User: The target is the transcriptional regulator SlyA from Mycobacteriales.

Target sequence: MTDVLPPDGAATPSTSHIIRIARMIGAVIEHALAPEDLTLDDWLTLEALGSSPGLTMAELRAQTLTAAPTLTRVVDRLVARALVFREVDADDRRKVRVNLSKRGAALHTRLLTTIRPAEQAWFDEHGVSAWMIPN

Starting minibinder: MAPRHGREEALRLLDEFDRLVDRLGNDGVSSRAIGRFLRRFFYLATGRPFGSFERLKEISPELRRYLMILLKTGDLKEFIRLLRRFVRR

Model: All structures and outcomes here come from computational predictions of the binding interface, not from measurements.

User: With the starting binder as the reference, what does K72->Y do?

Model: It is predicted to weaken binding greatly. Binder K72, in helix 4, lies against target F85 and forms a salt bridge with target E87. Tyrosine cannot supply that positive charge, which may be why this design has no reliable placement on the target.

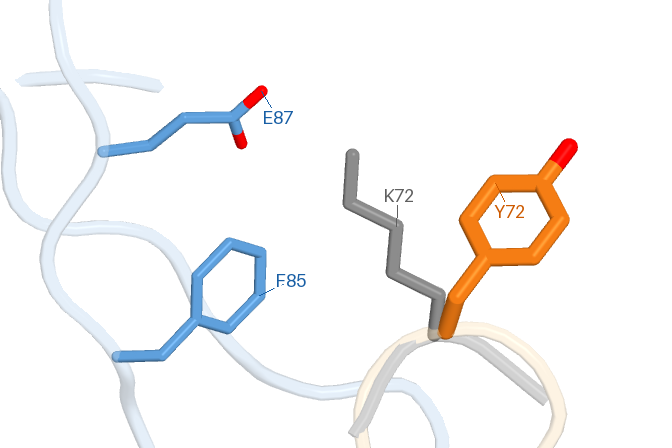
K72->Y overlaid on the reference pose, with the old side chain in gray, the new one in orange and target F85 and E87 in blue. Dashes in these pictures mark polar contacts in a single prediction; the text follows the consensus of the predictions, so the two can differ.

User: What about L71->V next door?

Model: The calculation strongly disfavors it. Binder L71 rests against target A82, F85 and S101, and its backbone hydrogen-bonds to that of target K102. Valine keeps all of this except the A82 contact, so it is probably too short to fill the site.

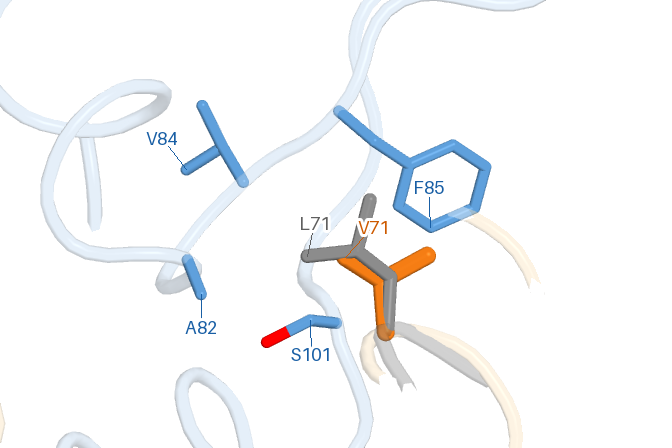
L71->V with target A82, V84, F85 and S101.

User: How does P49->D fare?

Model: It is expected to reduce affinity sharply. Binder P49 sits in a loop and has no consistent target partner, so contacts do not explain why the aspartate design fails to dock convincingly. Proline's rigidity may help shape the loop.

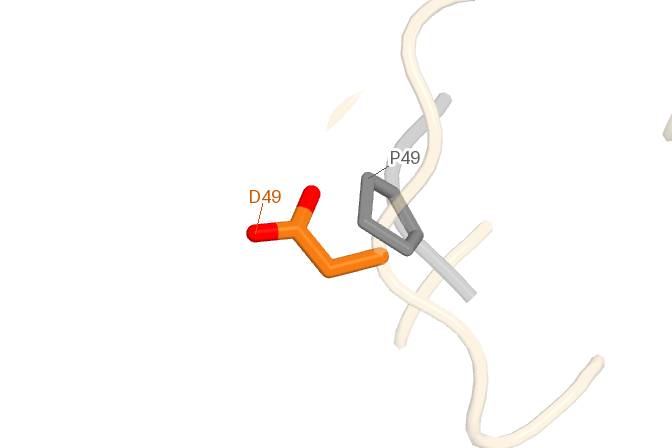
P49->D overlaid on the reference pose, with no target residue near enough to draw.

User: And K72->S?

Model: This is predicted to be very harmful, leaving no dependable bound structure. Serine has neither the length to lie along target F85 nor the charge to pair with E87. Together with the tyrosine result, this suggests the position needs lysine's combination of reach and charge.

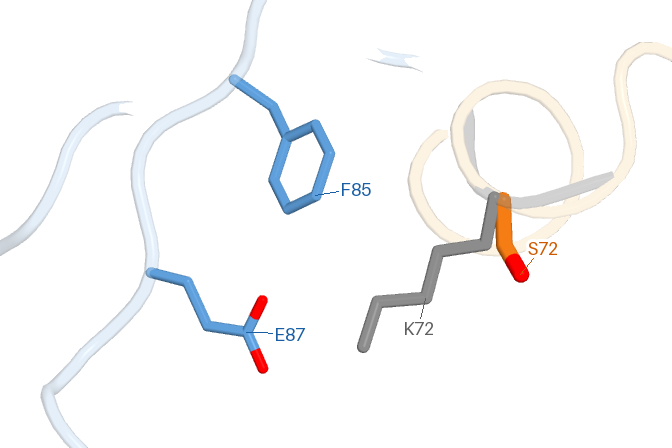
K72->S on the reference pose, beside target F85 and E87.

User: What happens with R32->Y?

Model: Binding is predicted to diminish greatly. Binder R32, in helix 2, contacts target D37 and forms a salt bridge with it. With tyrosine, the binder's placement becomes uncertain. A rigid, neutral ring seems a poor match for this acidic patch.

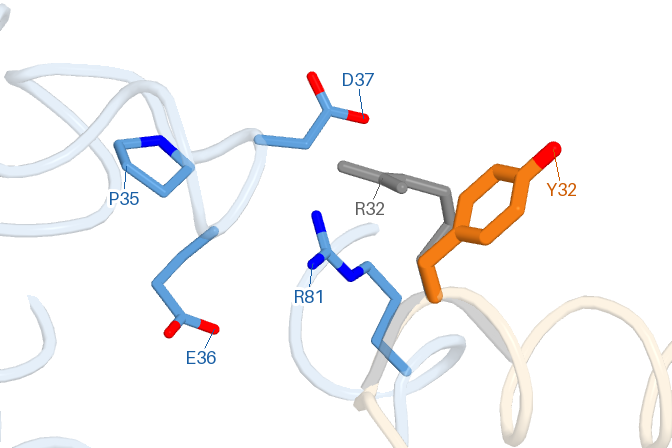
R32->Y on the reference pose, near target P35, E36, D37 and R81.

User: What is the effect of T73->I?

Model: It is heavily disfavored by the calculation, and no credible complex emerges. Binder T73, at the end of helix 4, only grazes target K102, so the contacts offer little explanation for such a large effect.

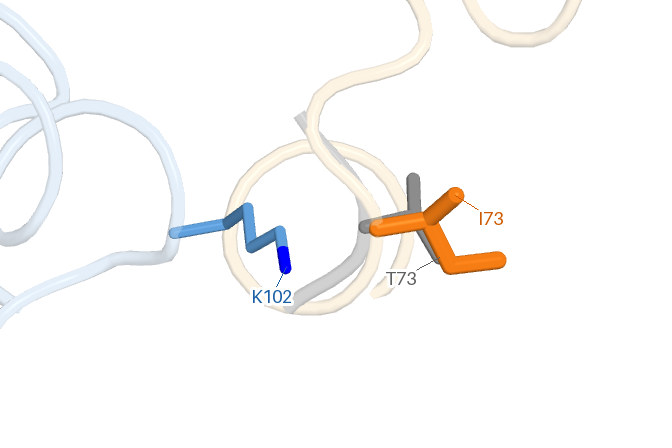
T73->I on the reference pose, with target K102.

User: How about V29->W?

Model: It is predicted to weaken binding severely. Binder V29 lies in a loop and hydrogen-bonds to target R103 through its backbone. Tryptophan could in principle keep that bond, yet the design has no clear binding mode. Perhaps the new side chain disturbs the loop's shape.

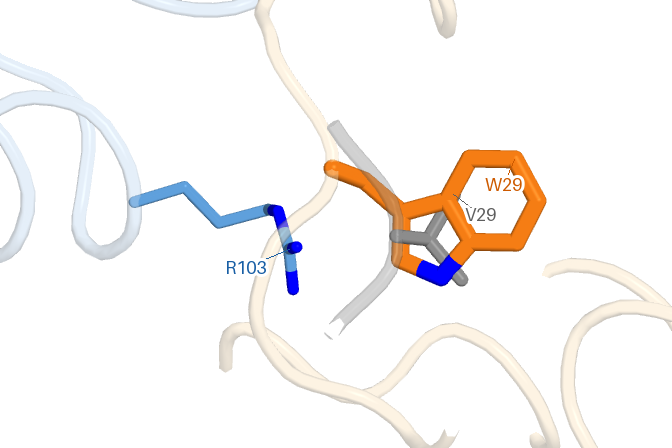
V29->W on the reference pose, next to target R103.

User: What does S31->K do?

Model: The mutation is expected to reduce affinity by a wide margin. Binder S31, in helix 2, hydrogen-bonds to target R81 and nestles against R81 and L83. The lysine design cannot be placed with confidence, plausibly because a long, positive side chain is both crowded and repelled beside that arginine.

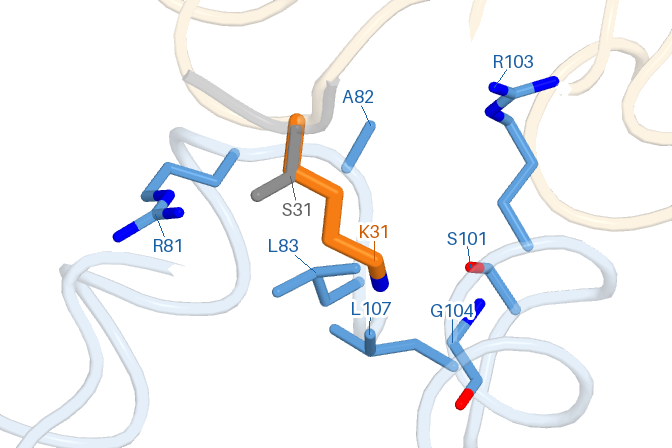
S31->K on the reference pose, among target residues including R81, L83 and R103.

User: And G74->Y?

Model: It is predicted to be harmful, though less so than the preceding mutations. Binder G74, in a loop, hydrogen-bonds to target R103 through its backbone. Tyrosine touches target K102 and R103 and also hydrogen-bonds to R103, but binder L76 loses its contact with that arginine. The ring may disrupt a better arrangement than it creates.

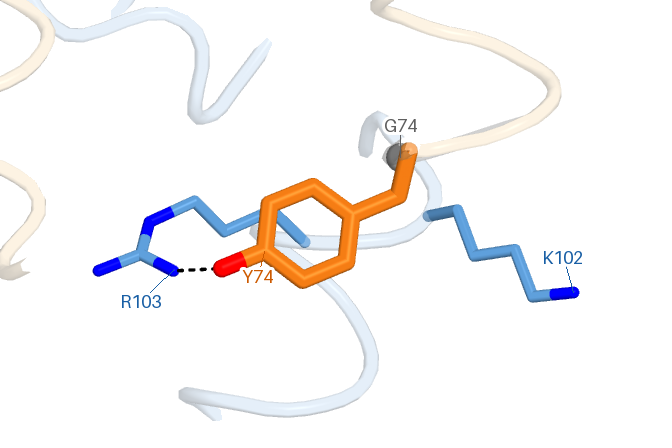
G74->Y with target K102 and R103.

User: What comes of R32->S?

Model: The calculation strongly disfavors this design and finds no trustworthy docking for it. Serine is short and neutral, unable to replace the salt bridge to target D37. Since a small residue also fares badly, bulk alone is unlikely to explain the tyrosine result here.

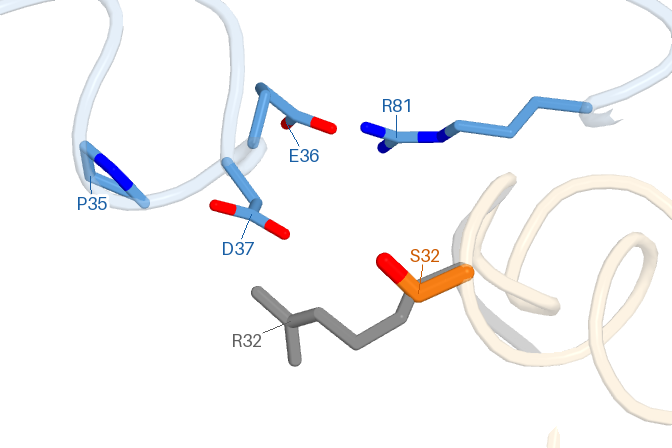
R32->S on the reference pose, near target P35, E36, D37 and R81.

User: How does V29->Q compare with the reference?

Model: It is predicted to diminish binding greatly, with the bound arrangement again unresolved. Valine's bond to target R103 uses only backbone, so contacts do not directly explain this. Both replacements tried here fit the idea that compact, branched valine positions the loop.

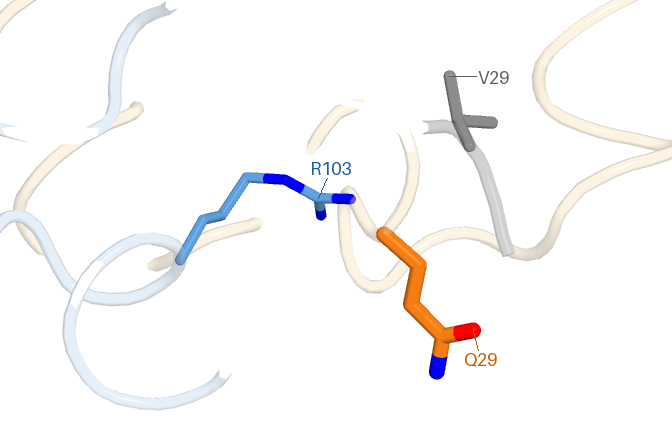
V29->Q on the reference pose, beside target R103.

User: What about R64->H?

Model: This mutation is predicted to be helpful, and the design becomes the reference. Binder R64, in helix 4, only brushes target R86, and histidine makes no persistent target contact. No new interaction explains the gain, although removing a positive charge near R86 may ease repulsion.

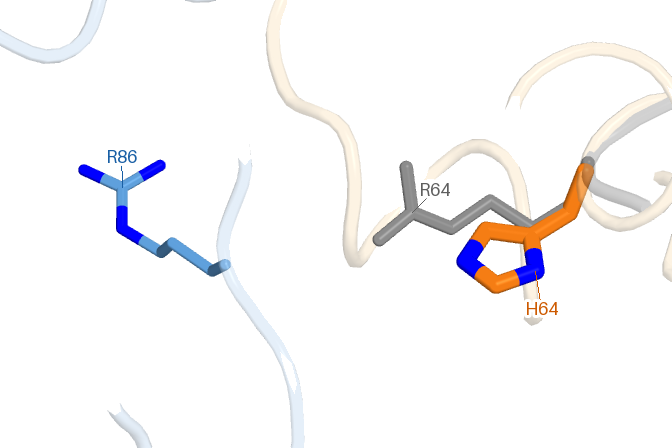
R64->H with target R86.

User: On that background, what does L71->F do?

Model: It is expected to enhance affinity, and it joins H64 in the reference. Like leucine, phenylalanine contacts target A82, F85 and S101 and keeps the backbone hydrogen bond with K102. The partners are unchanged, but the order of valine, leucine and phenylalanine suggests that a larger hydrophobic group fills the site better.

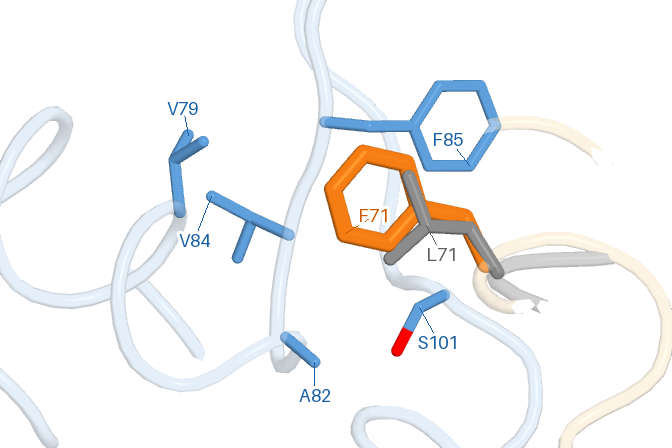
L71->F with target V79, A82, V84, F85 and S101.

User: And F53->Q?

Model: Binding is predicted to strengthen, so the reference now carries Q53 too. In binder helix 3, F53 contacts only target V79. Glutamine keeps that contact, reaches target F85 and R86, and hydrogen-bonds to the backbone of R86. Binder R32 also gains contact with target E36. The amide probably helps by satisfying a backbone group on the target's strand, which phenylalanine cannot do.

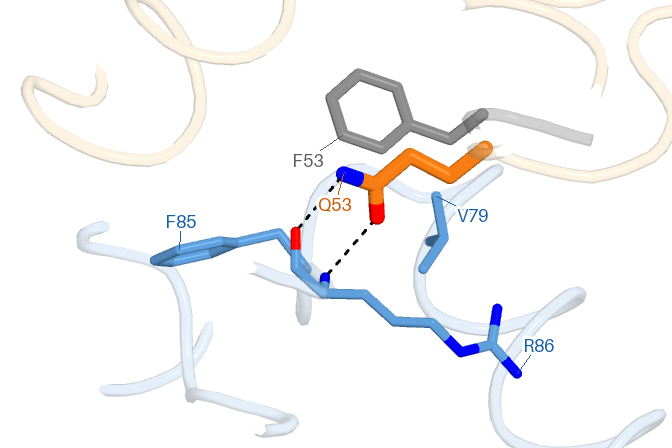
F53->Q with target V79, F85 and R86.

User: What happens with R32->K?

Model: It is predicted to be harmless but no improvement, so R32 stays. In this reference, the arginine lies against target E36 and D37 and hydrogen-bonds to the backbone of P35, without the earlier salt bridge. Lysine keeps the packing and drops the hydrogen bond. A long, positive side chain may be enough, though tyrosine and serine were compared on an earlier background.

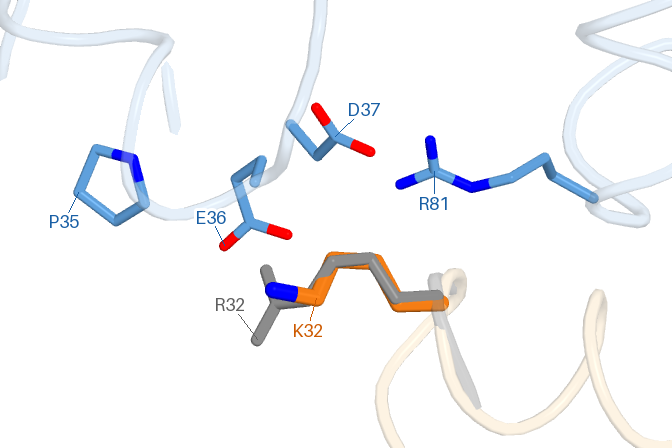
R32->K with target P35, E36, D37 and R81.

User: How does L38->V fare?

Model: Expected affinity is about the same, and the reference keeps L38. This helix 2 leucine skims target A80 and A82, while valine skims only A80. Elsewhere, binder R32 regains its salt bridge to target D37 but leaves E36, binder L70 meets target A82, and binder S31 loses its hydrogen bonding to target R81. These shifts may cancel out.

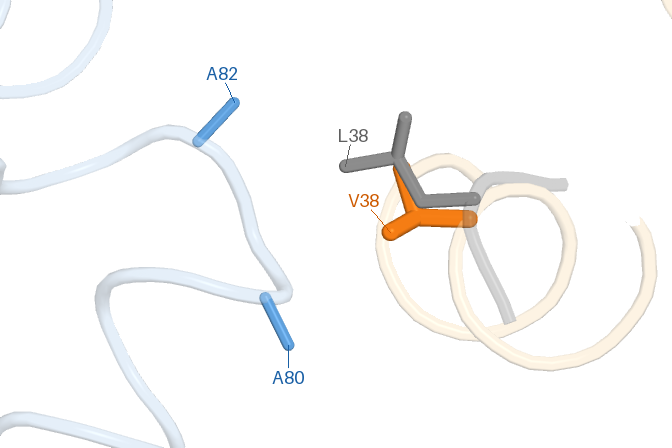
L38->V with target A80 and A82.

User: What does T73->Y do?

Model: The calculation neither favors nor disfavors it, so T73 remains. Tyrosine, like threonine, makes only glancing contact with target K102. The contacts do not explain why it is tolerated when isoleucine, on the starting background, is not.

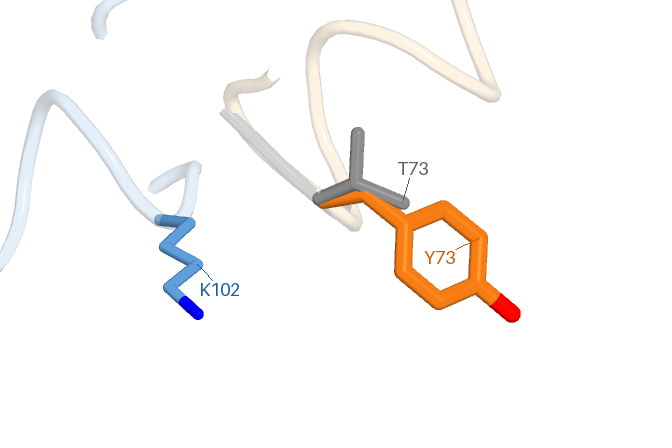
T73->Y with target K102.

User: Which design is best overall?

Model: The one carrying F53->Q + R64->H + L71->F, which together are predicted to boost binding greatly over the start, with a confidently modelled interface.

Its sequence: MAPRHGREEALRLLDEFDRLVDRLGNDGVSSRAIGRFLRRFFYLATGRPFGSQERLKEISPELHRYLMILFKTGDLKEFIRLLRRFVRR

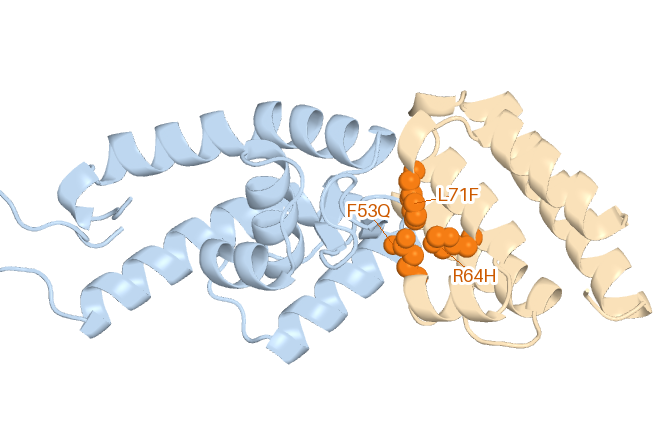
The whole final complex, with the target in pale blue, the binder in pale orange and binder Q53, H64 and F71 as orange spheres.

User: What does this target want from a binder?

Model: The predictions favor close packing around target F85, supplied by binder M68, F71, K72 and Q53. Position 71 does best with a large hydrophobic ring, 72 with a lysine that reaches target E87, and 53 with an amide that bonds to the backbone of target R86. Near that arginine, histidine is favored over arginine at binder position 64.

Target R103 is held by the backbones of binder N26, V29 and G74, with packing from I34 and L76. Here the predictions favor keeping valine at 29 and glycine at 74. They also favor a small, polar serine at 31 beside target R81, and a long, positive side chain at 32 facing target E36 and D37. Binder F50 covers target V79 and A80, and binder E54 pairs with target R86, but these positions, like 26, 34, 68 and 76, are not varied, so their preferences remain open.

The predictions argue against shrinking binder position 71, removing the positive charge at 32 or 72, and putting lysine at 31 or larger residues at 29 or 74. They also disfavor aspartate at 49 and isoleucine at 73, so a position with little target contact is not necessarily free to change.